Designing a minibinder against TraO

The target is the conjugative transposon protein TraO from Allomuricauda, possibly just one domain of it. Its binding site spans several strands and their neighboring loops.

Target sequence: MSKRNVFSLVFLILFMSIVHAQRSNASFGVLPIYKVNGYGISGNFNYYHNATDYFQISLVAAFSEEQPNSAAAFPFEDYLVNLGYFTTVLTSTKRGISIFFGGGPSLGYEIINDNMVEVSFGVQTPESTWVYRAFASFEMNFYLTDSLSLIVPTTGIYHYNSEVEEIKLLLGLGIRFYLN

Starting binder, a helical protein of 94 residues: DKAEEIAEKILDFVEEHRENGGNISVQDFVDHLKNDEIFKAIIDDDDAMNELMDLIIEAHKSMSEEEKEVLKEVLIELFRESGLYAYANMMRQL

Predicted starting complex, target first:
């Protein structure tokens, strides 16, 4: 058995053990994200506090471009960690739907790449900065089975800024797996 | 009202199950209740289901741990077998 095959087997065994040990009041979701002039991917983990409420940690990787006045588009990379508390707003028996609302802090790392390259005396490096934000989210949850849901989160992210409020909208569509 | 009637049947079963030392079948009760005409009427009525959930959550607060486990077993199976996955999920998290 090759070293690569042994490593893959060991990783799979460790991953299955972690998943098995986390069989509790929890779920995880994976989803592509749409944002204006961009796209992304998100993963989240819910820990259910009671029948109506849950804590969520989510990771977002988003990629967008802004095209300012002149000739260059500036690519943006955002990596966010969101910590939230969610509560049930609505449950509909006939539609098999729950709608949750929640929010909390968002901590991010933003990379701004300038497409105009200075070639004379320098090495171009990405600009990077930590960003402190808040988020609020509505999450539509379509229950497909007792262990699987389709999720449609709509998330607003507020940039903490003294003079300008800026709200970014993220729309996701993905799948949630319940750990029973 | 209908939601109160269903809640009473469920809570009476939990008490009866406790009093008989667990010798009463949970699955037989679930099979009977999922076909109950009053239950069938309320599962199409979101207001009635919300009332039922409120009654169950309130009753759950005053139960012993043994009674809580029986209540959850009944409700998870009842809602799962009735195709009410949102409510089955709520009961797992109760």
């Amino acid at each position: 058995m090759s070293k690569r095959n042994v490593f893959s087997l060991v990783f799979l065994i460790l991953f299955m053990s972690i998943v098995h040990a986390q069989r509790s009041n929890a779920s995880f979701g994976v989803l592509p994200i749409y944002k204006v002039n961009g796209y992304g991917i998100s993963g989240n983990f819910n820990y259910y506090h009671n029948a109506t409420d849950y804590f969520q940690i989510s990771l977002v990787a988003a990629f967008s471009e802004e095209q300012p006045n002149s000739a260059a588009a500036f690519p943006f990379e955002d990596y966010l960690v969101n910590l939230g508390y969610f509560t049930t707003v609505l449950t509909s028996t006939k539609r098999g739907i729950s709608i949750f609302f929640g929010g909390g802090p968002s901590l991010g790392y933003e990379i701004i790449n300038d497409n105009m390259v200075e070639v004379s005396f320098g090495v171009q490096t990405p600009e990077s900065t930590w960003v402190y934000r808040a988020f609020a989210s509505f999450e539509m949850n379509f229950y497909l089975t007792d262990s699987l849901s389709l999720i449609v989160p709509t998330t607003g992210i507020y940039h903490y800024n003294s003079e300008v409020e800026e709200i970014k909208l993220l729309l996701g569509l993905g799948i949630r797996f319940y750990l029973n | 009202d209908k939601a109160e009637e269903i809640a009473e049947k469920i809570l009476d079963f939990v008490e009866e199950h406790r009093e008989n030392g667990g010798n009463i079948s949970v699955q037989d009760f679930v099979d009977h209740l999922k076909n109950d005409e009053i239950f069938k009427a309320i599962i199409d009525d979101d207001d009635a289901m919300n009332e039922l959930m409120d009654l169950i959550i309130e009753a759950h607060k005053s139960m012993s741990e043994e009674e809580k486990e029986v209540l959850k077993e009944v409700l998870i199976e009842l809602f799962r077998e009735s195709g009410l996955y949102a409510y089955a999920n709520m009961m797992r998290q109760l």

Structures and outcomes alike come from computer prediction, not measurement. Each variant edits the binder and is compared with the running best, initially the starting design.

1. Q: Binder Y85, in helix 6, rests against target Y143, L144, T145 and D146. Is Y85→R a predicted upgrade? A: Yes, an upgrade, and it becomes the running best. Arginine keeps the packing on Y143 through T145. Its positive charge may suit the nearby acidic D146, though the two do not touch in this model.

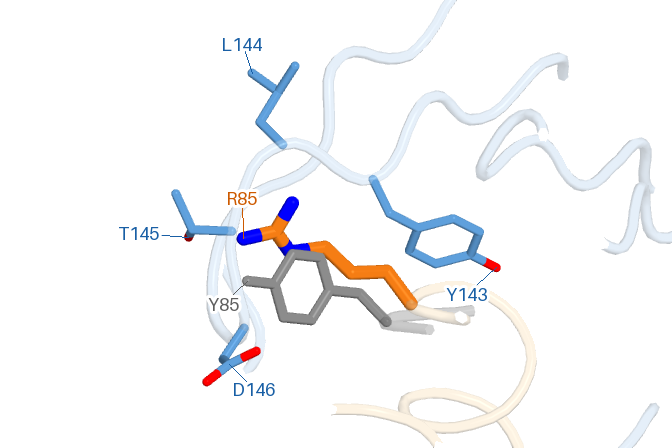
Y85→R beside target Y143 through D146, with the old side chain gray, the new one orange and target residues blue. Only one of the repeated predictions is pictured each time, with dashes for its possible hydrogen bonds; the text follows the consensus of the predictions, so the two can differ.

2. Q: Binder I43 grazes target T93, R80 forms a salt bridge with target D146, and N89 lies against target Y143 and Y178. Together, I43→K, R80→K and N89→D would impair recognition. True? A: True, predicted recognition suffers badly, and the edits are dropped. No reliable binding arrangement emerges. A negative charge against the tyrosines may be costly, but no edit is isolated.

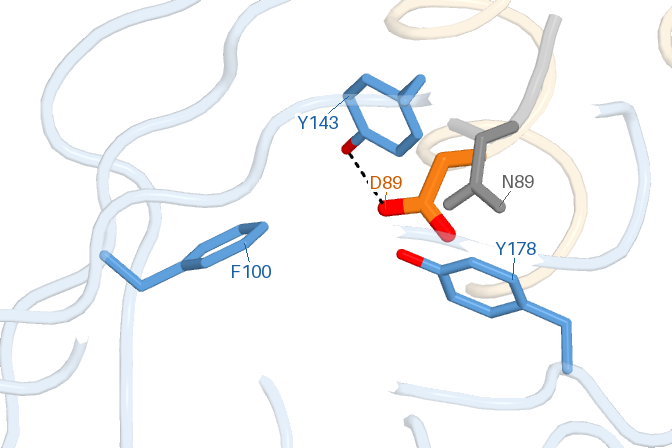
N89→D near target F100, Y143 and Y178.

3. Q: Binder A86 touches target Y143, while R92 pairs with target D146 and hydrogen-bonds to target N180. Does the variant with A86→E and R92→K improve predicted binding? A: Yes, an improvement, and both carry forward. Glutamate reaches target T91 and G96 and hydrogen-bonds to the backbone of target K94 and G96. Lysine keeps the salt bridge and adds hydrogen bonds around D146. Either could help by anchoring a target loop.

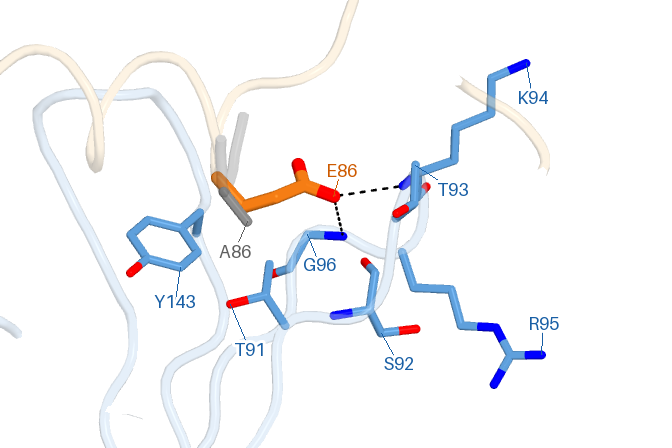
A86→E beside target T91 through G96 and Y143.

4. Q: Binder I43 leans on target K94, and Q93 touches target Y48 and hydrogen-bonds to target N25 and N180. Is I43→Y with Q93→W a predicted upgrade? A: No, a large downgrade, so neither stays. Tryptophan packs on target N25, Y48 and Y178 without the hydrogen bonds. The binder shifts and E86 loses its bond to target G96, suggesting that the added bulk fits poorly.

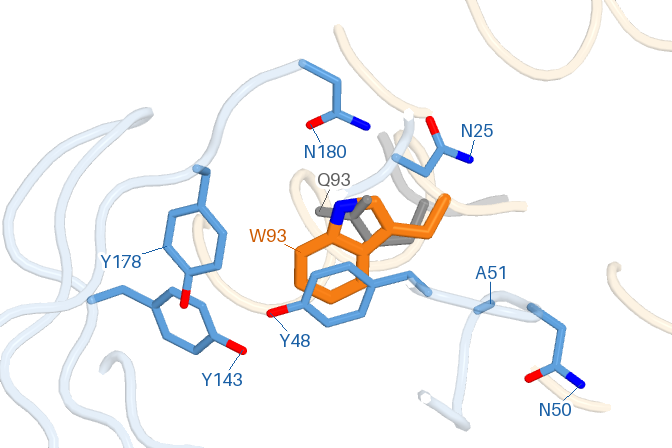
Q93→W near target N25, Y48, Y178 and N180.

5. Q: Binder I43 contacts target K94, while R85 lies along target Y143, T145 and D146. I43→F with R85→K would impair recognition. True? A: True, predicted recognition weakens, and the running best stands. Phenylalanine only brushes target T93 and K94, and the shorter lysine no longer reaches D146. Either loss could be responsible.

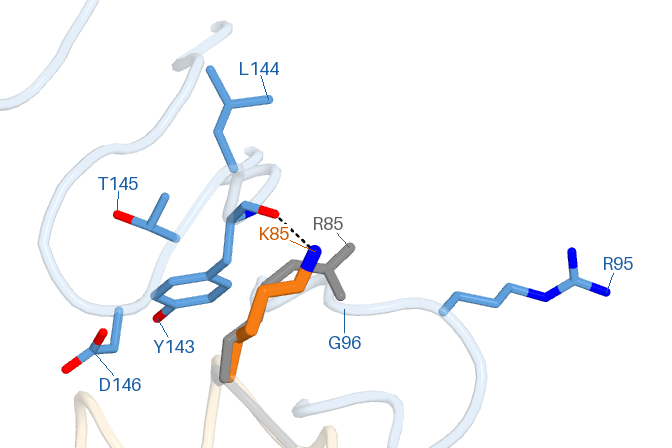
R85→K beside target Y143 through D146.

6. Q: Binder E86 bonds to the backbone of target K94 and G96, and N89 to that of target D146. Does the variant with E86→K and N89→A improve predicted binding? A: No, a severe regression, and it is discarded. The complex cannot be modelled with confidence. Neither new side chain can accept hydrogen bonds, which may leave the binder poorly anchored.

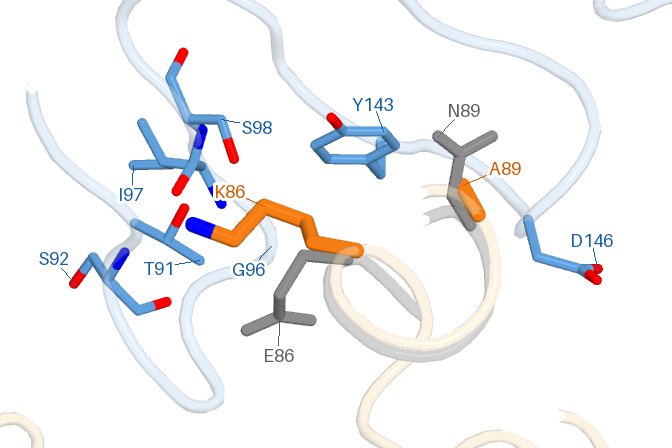
E86→K and N89→A, overlaid on the earlier design's pose, near target T91, G96, Y143 and D146.

7. Q: Binder Q93 sits on target Y48 and bonds to target N25 and N180. Is Q93→Y a predicted upgrade? A: No, more of a sidegrade, so glutamine stays. Tyrosine packs on N25 and Y48, and its backbone bonds to target A51. These contacts seem to offset the lost hydrogen bonds, so an aromatic ring can fit here.

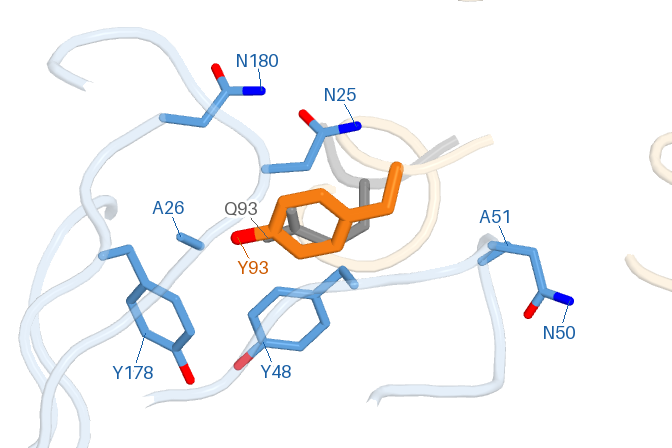
Q93→Y near target N25, Y48, A51 and N180.

8. Q: Binder D44 forms a salt bridge with target K94, E86 holds that loop's backbone, and Q93 bonds to target N25 and N180. Together, D44→E, E86→L and Q93→H would impair recognition. True? A: True, predicted recognition falls sharply, and all are dropped. No dependable placement is found. Leucine cannot make glutamate's hydrogen bonds, a plausible cause, though the other edits may contribute.

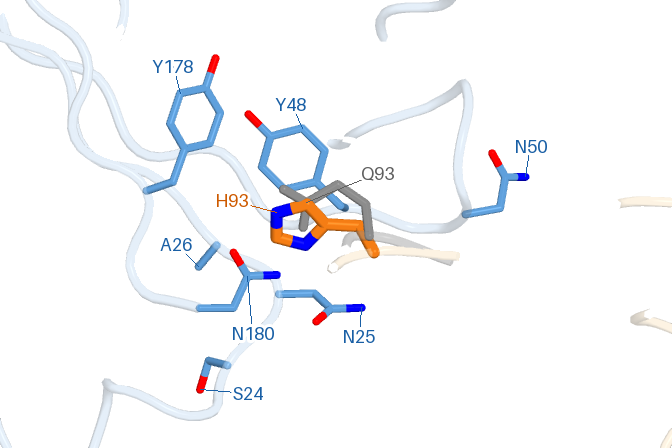
Q93→H, overlaid on the earlier design's pose, near target N25, Y48 and N180.

9. Q: Binder I57 and L94 touch target A51, and L84 touches target K94. Does the variant with I57→L, L84→I and L94→I improve predicted binding? A: No, a major regression, and the running best is unchanged. Both A51 contacts persist, I84 lies on target T93 instead, and binder R85 and N89 lose hydrogen bonds to the target backbone. Altered branching may nudge helix 6, but the contacts do not readily explain so large a drop.

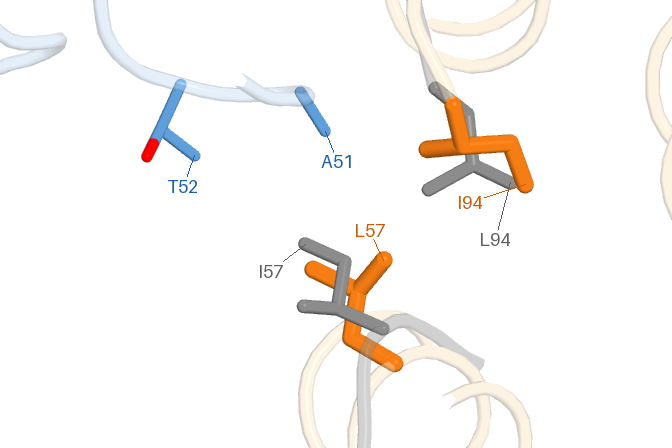
I57→L and L94→I beside target A51 and T52.

10. Q: Binder D46 hydrogen-bonds to target T93, N89 to target D146, and Q93 to target N25 and N180. Is the combination of D46→E, N89→Q and Q93→N a predicted upgrade? A: Yes, an upgrade, and all three join the running best. E46 simply packs on T93. The longer Q89 bonds to N180 while staying on target Y143 and Y178, and N93 preserves its predecessor's contacts. Binder R85 gains a salt bridge to D146 as K92 loses one. The amides may fit better around N180, but credit cannot be divided.

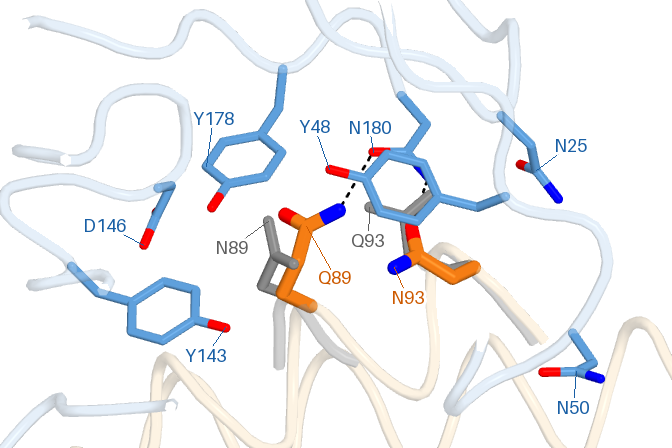
Q93→N and N89→Q near target Y48, Y143, Y178 and N180.

11. Q: L94, the binder's last residue, rests on target A51. L94→Y would impair recognition. True? A: True, predicted recognition declines, so leucine remains. Tyrosine touches both A51 and target N50, but binder I57 loses contact with A51. The larger ring may displace it.

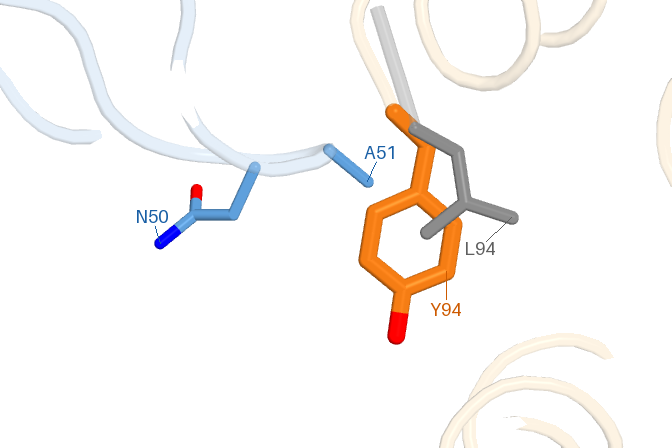
L94→Y beside target N50 and A51.

12. Q: Binder E86 hydrogen-bonds to target S92 and the backbone of target K94 and G96. Does the E86→D variant improve predicted binding? A: No, a regression, and glutamate is kept. Aspartate touches target T91 and Y143 but makes none of those bonds, and binder I43, D44 and L84 lose hold of K94. With the charge unchanged, reach is probably what matters.

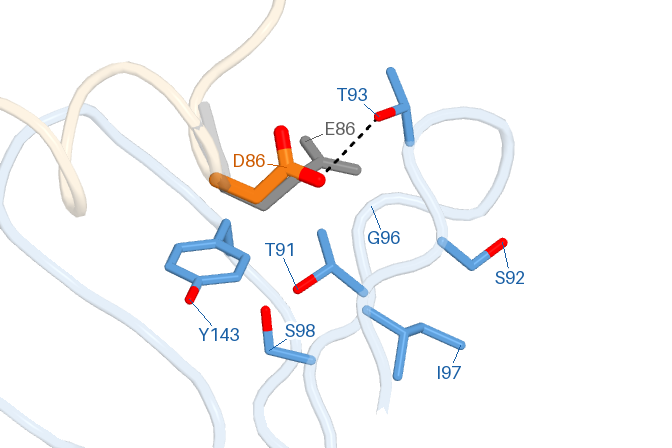
E86→D near target T91, S92, G96 and Y143.

13. Q: Binder E46 packs on target T93, Q89 bonds to target N180, and K92 bonds to the backbone of target D146. Is the combination of E46→D, Q89→E and K92→Y a predicted upgrade? A: No, a steep downgrade, and none is kept. D46 bonds to target S92 and T93, and E89 retains glutamine's contacts, but Y92 only packs on N180 and the grip on target K94 loosens. Adding negative charge and removing positive charge near D146 may be unfavorable.

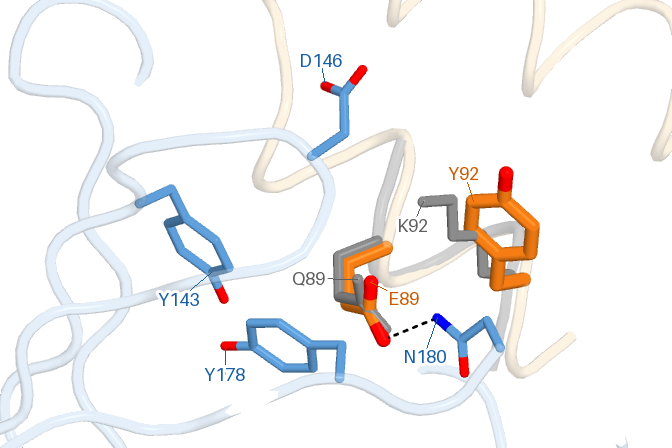
Q89→E and K92→Y near target Y143, D146, Y178 and N180.

14. Q: Binder L94 packs against target A51. L94→N would impair recognition. True? A: True, predicted recognition is much poorer, so the edit is rejected. Asparagine still touches A51, but binder I57 no longer does. A polar amide probably suits this small hydrophobic patch less well than leucine.

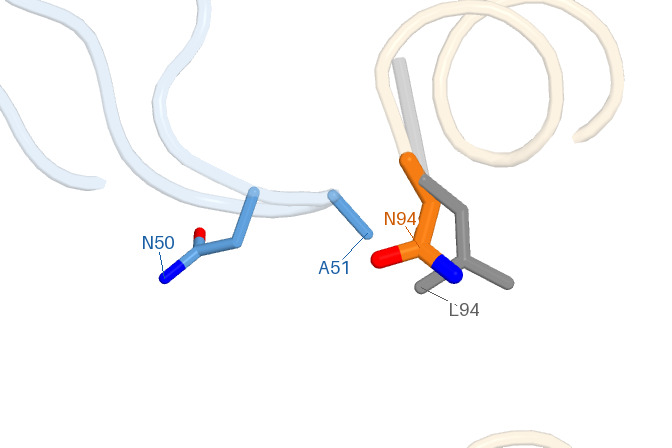
L94→N beside target N50 and A51.

15. Q: Binder I43 contacts target T93 and K94, E86 bonds into the same loop, and K92 bonds to target D146 and N180. Does the variant with I43→T, E86→G and K92→H improve predicted binding? A: No, a regression, and the running best holds. Threonine and glycine only skim the target, while histidine packs on N180 without hydrogen bonds. Contacts gained by binder M49 and Y87 apparently cannot compensate.

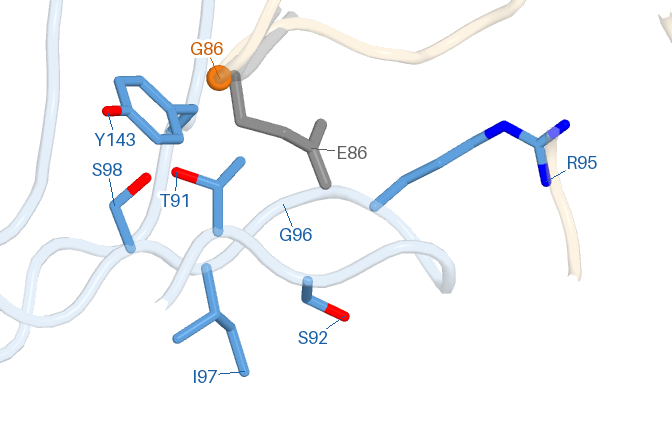
E86→G near target T91, G96, S98 and Y143.

16. Q: Binder E86 lies on target T91 and Y143 and bonds to target S92, K94 and G96. Is E86→F a predicted upgrade? A: No, a large downgrade, so it is set aside. Phenylalanine packs on target T91, S98 and Y143, but the loop hydrogen bonds vanish, as does binder D44's salt bridge to K94. Hydrophobic bulk seems a poor substitute for polar anchoring.

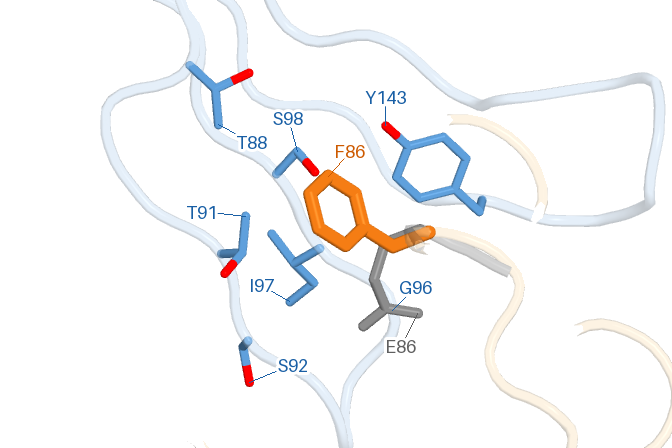
E86→F near target T91, G96, S98 and Y143.

The overall best is variant 10, carrying D46→E, Y85→R, A86→E, N89→Q, R92→K and Q93→N. It is predicted to bind far better than the start, with a confidently modelled interface.

Final sequence: DKAEEIAEKILDFVEEHRENGGNISVQDFVDHLKNDEIFKAIIDDEDAMNELMDLIIEAHKSMSEEEKEVLKEVLIELFRESGLREYAQMMKNL

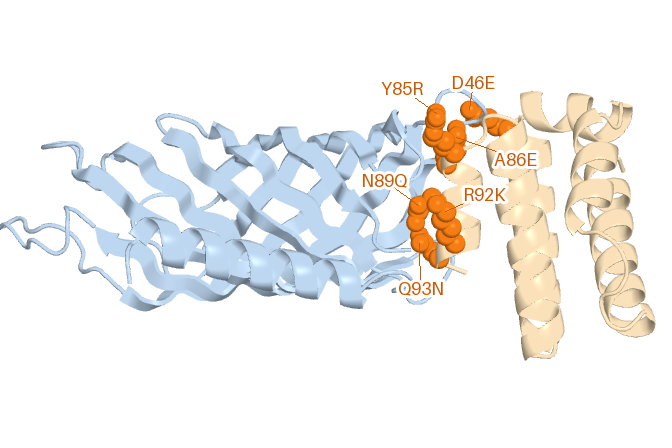
The final complex, with the target pale blue, the binder pale orange and side chains that differ from the start as orange spheres.

What does TraO want from a binder? The predictions favor an interface carried by helix 6. Single edits support arginine at binder position 85, near target Y143 through D146, and glutamate at 86, long enough to bond into the target loop from S92 to G96. They also favor leucine at 94, against target A51.

Combined edits suggest, less firmly, neutral amides at binder positions 89 and 93 and lysine at 92, gathered around target N180, although 93 also tolerates tyrosine. Binder I43, D44, E46 and L84 support the hold on target T93 and K94, while R80 pairs with target D146. The predictions argue against shortening position 86 or making it hydrophobic, against a polar amide or bulky ring at 94, and tentatively against an acid at 89.